A binder for this site on the DUF1795 domain-containing protein from Methylobacterium has to cover exposed leucine and phenylalanine side chains while also accommodating the aspartates and arginines around them. These groups are spread over a helix, several strands and their loops, so shape and charge have to be matched together.

Target sequence: MPMSRSSRGGLPILVTGMLLCGPASAGSPVQHYSNDRFGFSVDLPAELIAEPPPDNGDGQAFHAPDNTLRVTVSGLNNALDQTLTDFIASDRARCRHQPPDYLLERPDRIVFSCMTADGILYQKTIRSGRGTDTAFVSLRIRYPASEKARWQAAVVTASNTFRILASARER

Starting minibinder, 66 residues: VITMEEAIAKYTSDKLWRLLELIKKNGDQTKFRDVAEFLGETGDPDKSAEEMYEDFRKFLKEKKKQ

Modelled complex:
């Protein structure tokens, strides 16, 4: 007595090209912050907790859950028509040593990093706009020196992605 | 001398912007350093920008006497 279940081979067409939608990059997860008021954006570690934003939308502060990293992004209109050097002077004065351990000066941006009383400061400030309609946008990252190896990749990512949006450049 | 980071947190960016606008509008020759020094030494976050501007003018006059 034949008990037959015939298994007929269909030819499933596997679209190997669907493997073109491979997994996302192996990099650390990021969150994207965008500021419409001053026209800048940055990518930060996804794990950072956003603090209550200021009512005027001038920026955002973030901290790691364990408080070993603090990030502030902000904008301020250049009402006094000051240079980048003049604008950052009070921030830079908190460095334990002058010159800062790291200093990059470009016509439209300054980056510096140094030890302060509160740990390492990494700051990137960009001038946007032209003439009398300029603003400064700043990325400030603070962490204990003991945490540098842990946070170094996040600092690099934030610095590389901290940029002026095209609409702000047209001001 | 207060940092710009600390000043934004303490006074807010709108009040700082208004103070700087008053300084520019009234023709004062000023660097961010002078404003940062004032805000750190004698600034009062409970005052209006206009009140702080009057205090800033006094601060500058006293500084020039030194």
């Amino acid at each position: 007595m034949p008990m037959s279940r015939s298994s007929r081979g269909g030819l499933p067409i596997l679209v190997t090209g669907m493997l073109l939608c491979g997994p996302a990059s192996a990099g650390s997860p990021v969150q994207h912050y965008s500021n419409d008021r001053f026209g800048f954006s940055v990518d930060l570690p996804a794990e950072l907790i956003a603090e209550p934003p200021p009512d005027n939308g001038d920026g955002q502060a973030f901290h790691a859950p364990d408080n070993t990293l603090r990030v502030t992004v902000s904008g301020l209109n250049n009402a006094l028509d000051q240079t980048l050097t003049d604008f950052i002077a009070s921030d830079r004065a908190r460095c334990r040593h002058q010159p800062p351990d790291y200093l990059l000066e470009r016509p439209d941006r300054i980056v510096f990093s140094c030890m302060t009383a509160d740990g390492i400061l990494y700051q990137k400030t960009i001038r946007s706009g032209r003439g009398t309609d300029t603003a400064f946008v700043s990325l400030r990252i603070r962490y204990p020196a003991s945490e540098k190896a842990r946070w170094q990749a996040a600092v690099v990512t934030a610095s590389n992605t901290f940029r002026i949006l095209a609409s702000a450049r047209e001001r | 001398v207060i940092t710009m980071e600390e000043a934004i947190a303490k006074y807010t960016s709108d009040k700082l912007w208004r103070l700087l606008e008053l300084i520019k509008k009234n023709g004062d020759q000023t660097k961010f350093r002078d404003v940062a020094e004032f805000l750190g030494e004698t600034g009062d976050p409970d005052k209006s920008a206009e009140e702080m501007y009057e205090d800033f003018r006094k601060f500058l006059k006293e500084k020039k006497k030194q």

Every structure here, and every verdict on whether binding rises, falls or holds, is computed rather than measured. Each trial is compared with the parent, meaning the best design up to that point.

Trial 1 is p.Glu21Asp in the binder's second helix, where the glutamate only grazes target Ala79. The replacement is predicted to be harmless, but brings no gain and is not kept. Asp21 grazes the same alanine, so shortening this peripheral acid probably changes little.

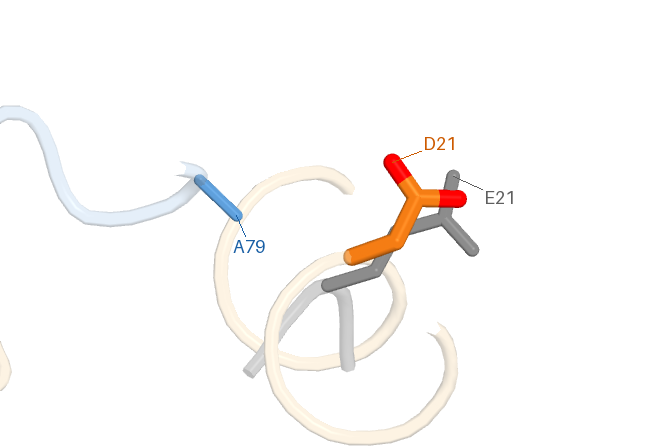
Binder p.Glu21Asp beside target Ala79, with the old side chain in gray, the new one in orange and the target in blue. These views use one predicted model apiece and draw its polar contacts as dashes; a bond that most other predictions lack is treated as absent in the text.

Trial 2, p.Ile8Leu, alters a first-helix residue in light contact with target Asp58 and Ser74. It ranks about level with the parent, which stays. Leu8 brushes target Ser74, Leu76 and Arg140, suggesting that this loosely packed spot accepts either isomer.

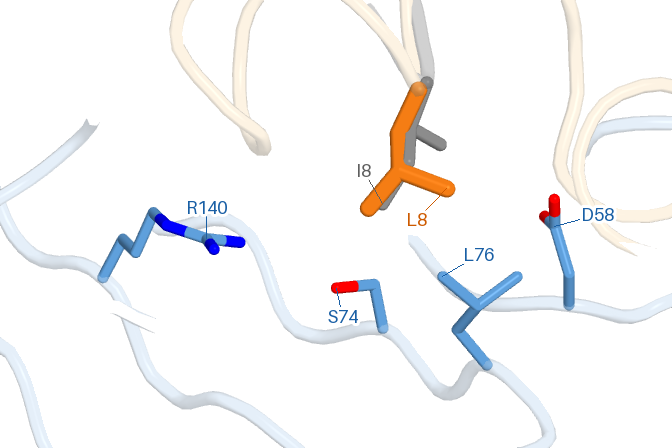
Binder p.Ile8Leu with target Asp58, Ser74, Leu76 and Arg140.

Trial 3 makes p.Val1Met at the binder's N terminus, where valine has a backbone hydrogen bond to target Arg94. The variant ranks better and becomes the parent. Met1 keeps that bond and also rests against Ser90 on the target helix, while binder Lys31 gains contact with target Gln82. The longer side chain likely reaches surface that valine cannot.

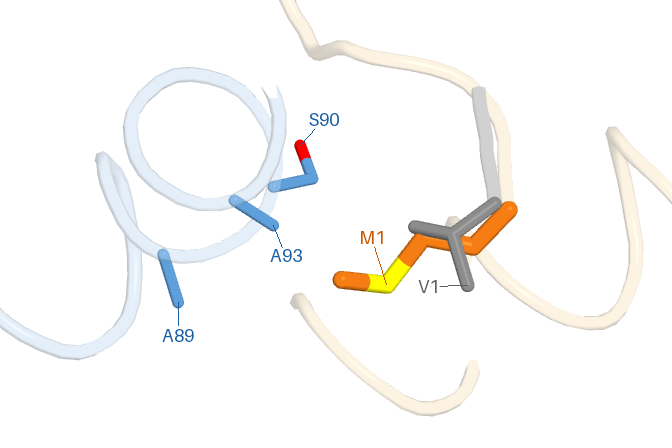
Binder p.Val1Met near target Ala89, Ser90 and Ala93.

In trial 4, p.Ser13Arg replaces a second-helix serine that hydrogen bonds to target Asn56 and Asp58 and sits against the latter. The variant is expected to be a far weaker binder and is dropped. It has no reliable modelled placement on the target. Although Asp58 offers an opposite charge, arginine is probably too large for the space serine occupies.

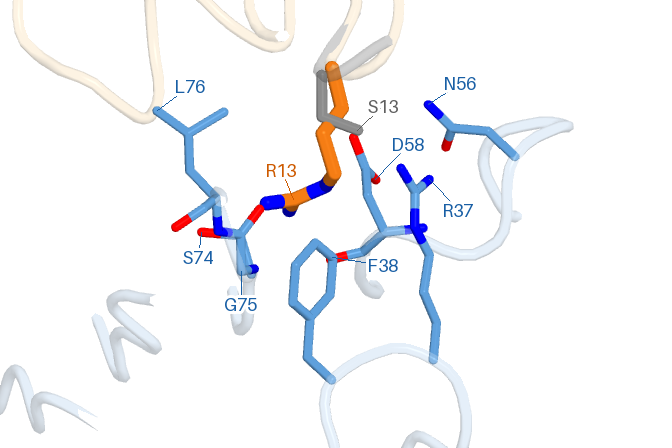
Binder p.Ser13Arg, overlaid on the parent's pose, with target residues including Asn56, Asp58 and Gly75.

Trial 5 is p.Phe32Asn in the third helix, where the ring lies among target Leu80, Gln82, Asp86, Phe87 and Phe136. This ranks far worse, so Phe32 stays. The bound arrangement becomes uncertain, plausibly because a small polar amide cannot fill a largely hydrophobic hollow between the target's loop and helix.

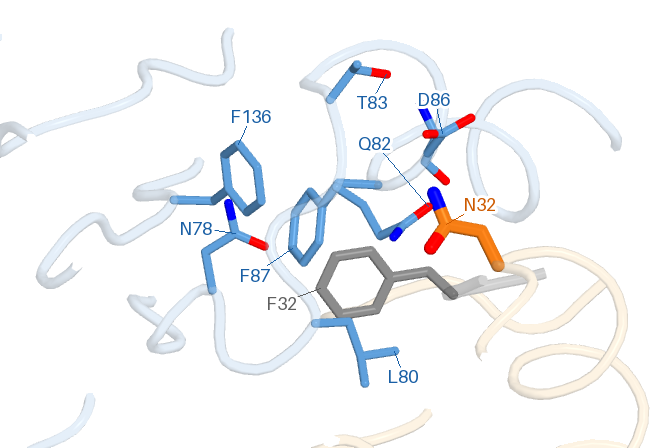
Binder p.Phe32Asn, overlaid on the parent's pose, with target residues including Leu80, Phe87 and Phe136.

Trial 6 tests p.Glu5Arg in the first helix. The glutamate forms a salt bridge with target Arg142, leans on Arg140 and has a backbone hydrogen bond to Asp91. The replacement is expected to reduce affinity sharply and is discarded. No dependable complex emerges, and the likely cause is a positive charge facing the arginines of the target's strands.

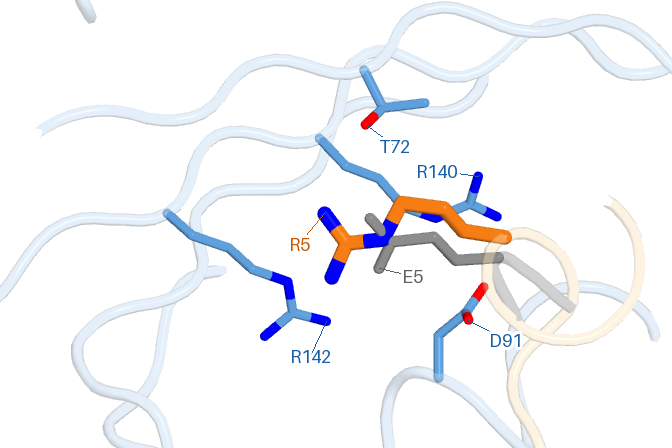
Binder p.Glu5Arg, overlaid on the parent's pose, with target Thr72, Asp91, Arg140 and Arg142.

Trial 7 moves next door with p.Met4Leu. This methionine lies against target Phe87 and makes backbone hydrogen bonds to Ser90 and Asp91. Leucine is predicted to be very harmful and is not adopted. Its contacts cannot be assigned with confidence, but hydrophobicity alone seems insufficient: the site may need methionine's slender, flexible chain.

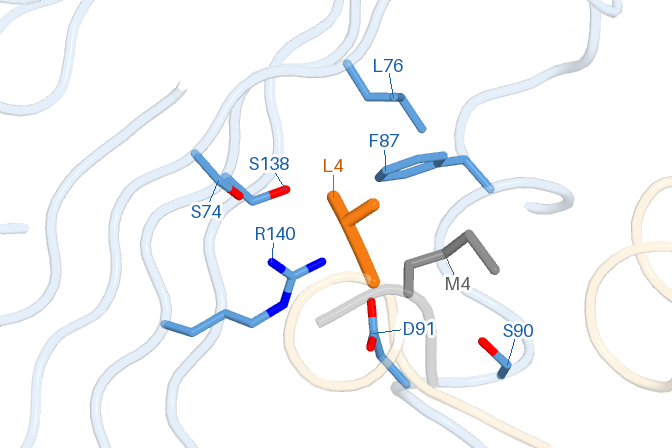
Binder p.Met4Leu, overlaid on the parent's pose, with target residues including Leu76, Phe87 and Asp91.

Trial 8, p.Met4Lys, replaces the same methionine beside target Phe87. It also ranks far worse, leaving the parent unchanged. The variant finds no convincing position on the target. Lysine is unbranched and flexible, but it would presumably bury a charge near the target's Phe87 and Arg140.

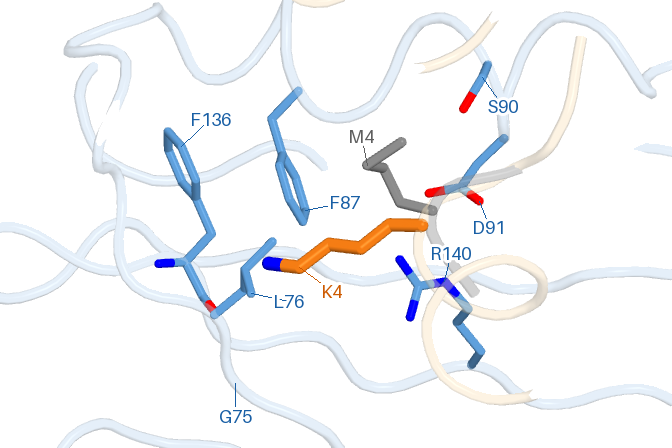
Binder p.Met4Lys, overlaid on the parent's pose, with target residues including Phe87, Phe136 and Arg140.

In trial 9, p.Glu6Asp shortens a first-helix acid that forms a salt bridge with target Arg94. This is expected to hurt, and Glu6 is retained. The modelled binding mode is unreliable, but since the charge is unchanged, lost reach toward the arginine or aspartate's lower helix propensity could be responsible.

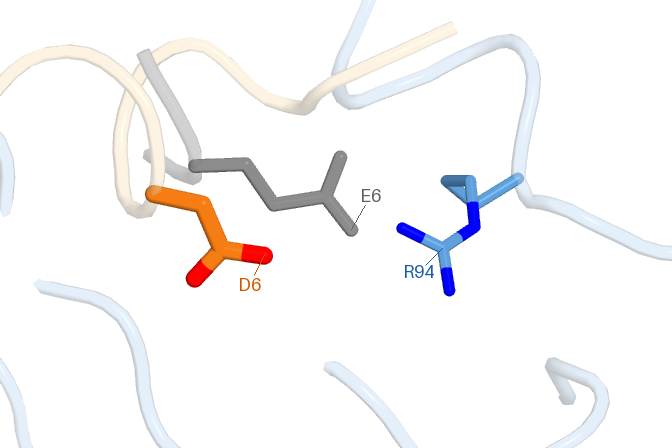
Binder p.Glu6Asp with target Arg94.

Trial 10 combines p.Glu21Gly, at the helix position grazing target Ala79, with p.Lys31Arg, at a loop position lying against target Gln82. The pair ranks worse and neither is kept. Gly21 still skims Ala79, and Arg31 forms a salt bridge with target Asp86, so the contacts do not explain the decline. Glycine may destabilize the helix, or arginine may suit the loop poorly, and the two effects cannot be separated.

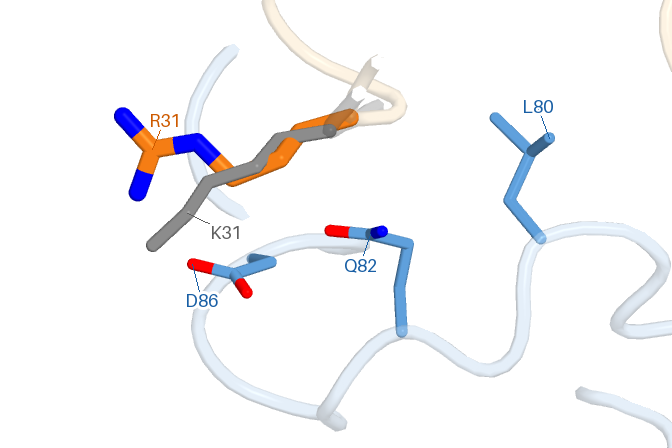
Binder p.Lys31Arg with target Leu80, Gln82 and Asp86.

Trial 11 is p.Thr3Asn, just before the first helix, where threonine nestles against target Ser90, Asp91 and Arg94. The variant is expected to be a weaker binder and is set aside. Asn3 touches Ser90 and Asp91 but not Arg94. Binder Met1 also loses its backbone bond to Arg94, and binder Lys31 and Phe32 lose packing with target Gln82 and Asp86, respectively. Threonine may therefore help seat the whole binder along the target helix.

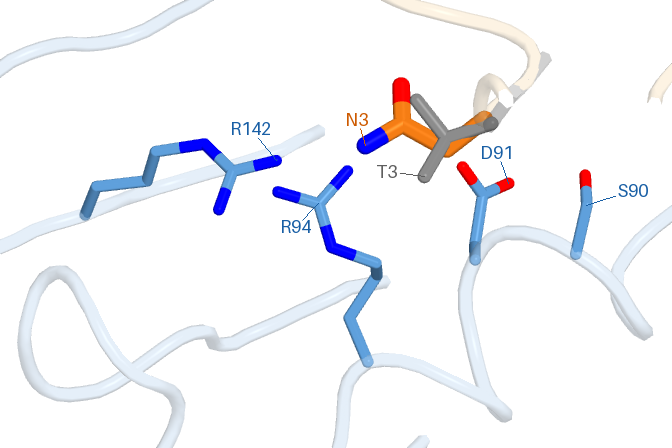
Binder p.Thr3Asn with target Ser90, Asp91, Arg94 and Arg142.

Trial 12, p.Lys31Trp, changes the loop lysine that contacts target Gln82. It is predicted to be strongly harmful, so lysine remains. With no trustworthy bound structure, one can only infer that the rigid, bulky indole fits badly against the target loop.

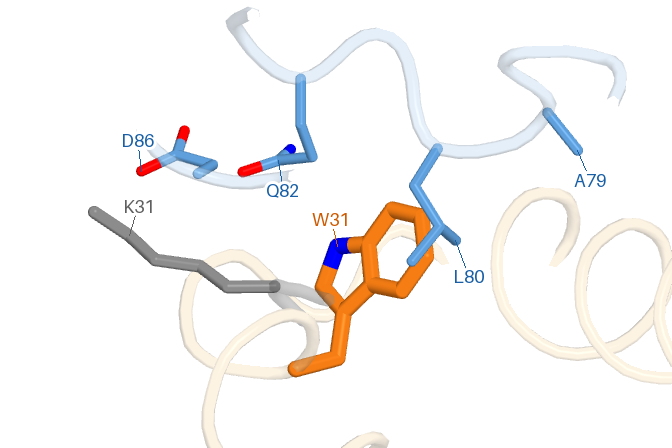
Binder p.Lys31Trp, overlaid on the parent's pose, with target Ala79, Leu80, Gln82 and Asp86.

Trial 13 returns to the methionine on target Phe87 with p.Met4Ile. It ranks worse, though less severely than leucine or lysine, and is not carried forward. Its placement is again uncertain. Together, these replacements suggest that position 4 needs a side chain that is both nonpolar and unbranched.

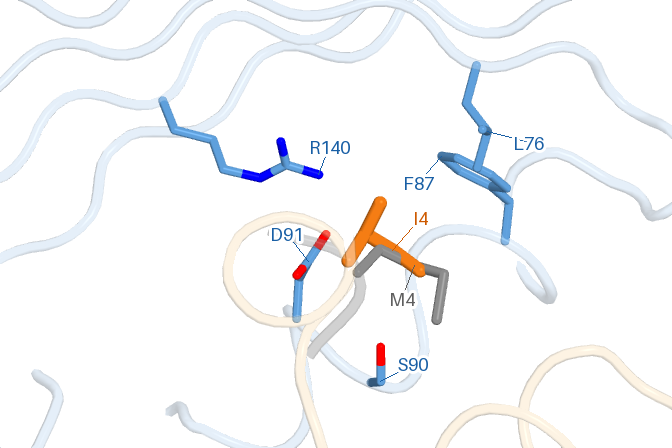
Binder p.Met4Ile with target residues including Leu76, Phe87 and Ser90.

In trial 14, p.Gln29Asp changes a loop residue with no persistent target contact. The replacement is expected to help, and this variant becomes the parent. Asp29 has no persistent contact either, but binder Lys31 trades its packing against target Gln82 for a hydrogen bond and gains a salt bridge with target Asp86. The benefit looks indirect, perhaps arising from a better-organized binder loop.

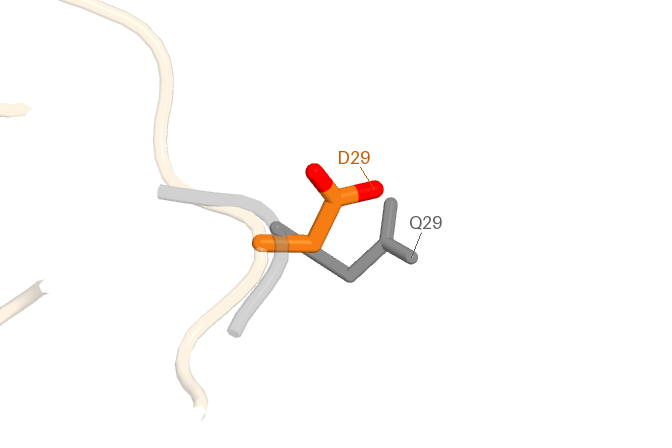
Binder p.Gln29Asp, with no target residue near enough to be drawn.

Trial 15 is p.Met1Gln, where methionine rests on target Ser90 and has a backbone bond to Arg94. A large drop in affinity is predicted, so Met1 stays. Gln1 keeps the backbone bond but loses the Ser90 packing. Binder Ser13 loses its hydrogen bond to target Asn56, binder Lys31 loses its salt bridge, and binder Glu5 comes close to the like-charged target Asp91. Since glutamine is about as long as methionine, position 1 seems to need nonpolar character as well as reach.

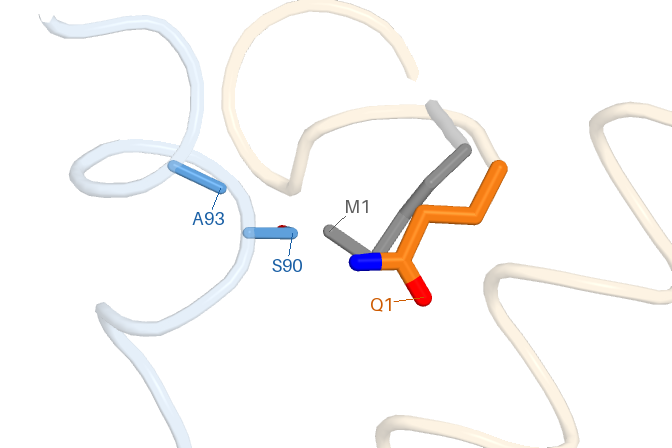
Binder p.Met1Gln with target Ser90 and Ala93.

Trial 16 pairs p.Asp14Gln in the second helix with p.Arg33Ser in the third. Asp14 forms a salt bridge with target Arg37, while Arg33 has no lasting target contact. Together they are expected to enhance affinity, and both are kept. Gln14 hydrogen bonds to Arg37, and Ser33 makes side-chain and backbone hydrogen bonds to target Asp86. Binder Ser13 exchanges its side-chain bonds to target Asn56 and Asp58 for one to the Gly75 backbone. Binder Leu20 reaches target Leu76 and binder Asp29 bonds to target Gln82, although the Lys31 salt bridge is lost. The binder may settle more snugly overall, but neither replacement can be credited alone.

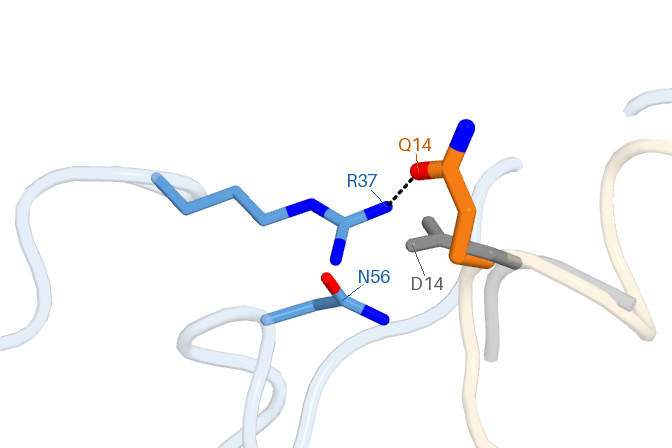
Binder p.Asp14Gln with target Arg37 and Asn56.

The best design overall comes from trial 16. It carries p.Val1Met, p.Asp14Gln, p.Gln29Asp and p.Arg33Ser, ranks far better than the start, and has a confidently predicted interface.

Final sequence: MITMEEAIAKYTSQKLWRLLELIKKNGDDTKFSDVAEFLGETGDPDKSAEEMYEDFRKFLKEKKKQ

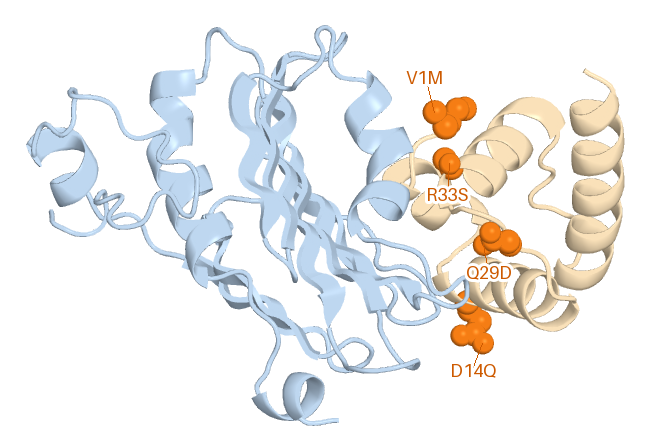
The final complex, with the target in pale blue, the binder in pale orange and side chains that differ from the start as orange spheres.

For this target, the predictions favor hydrophobic anchors of a particular shape: binder Met4 against target Phe87, and binder Phe32 among target Leu80, Phe87 and Phe136. Along the target helix they favor a long nonpolar residue at binder position 1 and threonine at 3, with glutamates at 5 and 6 facing target Arg142 and Arg94. A small polar residue suits position 13, and aspartate at 29 appears to support the loop near target Gln82 and Asp86. Binder Gln14 and Ser33 are supported only as a pair, while positions 8 and 21 tolerate the conservative replacements tried.

The predictions argue against branching or charge at binder position 4, positive charge at 5, a shorter acid at 6, a bulky residue at 13, tryptophan at 31, and polar amides at 1, 3 or 32.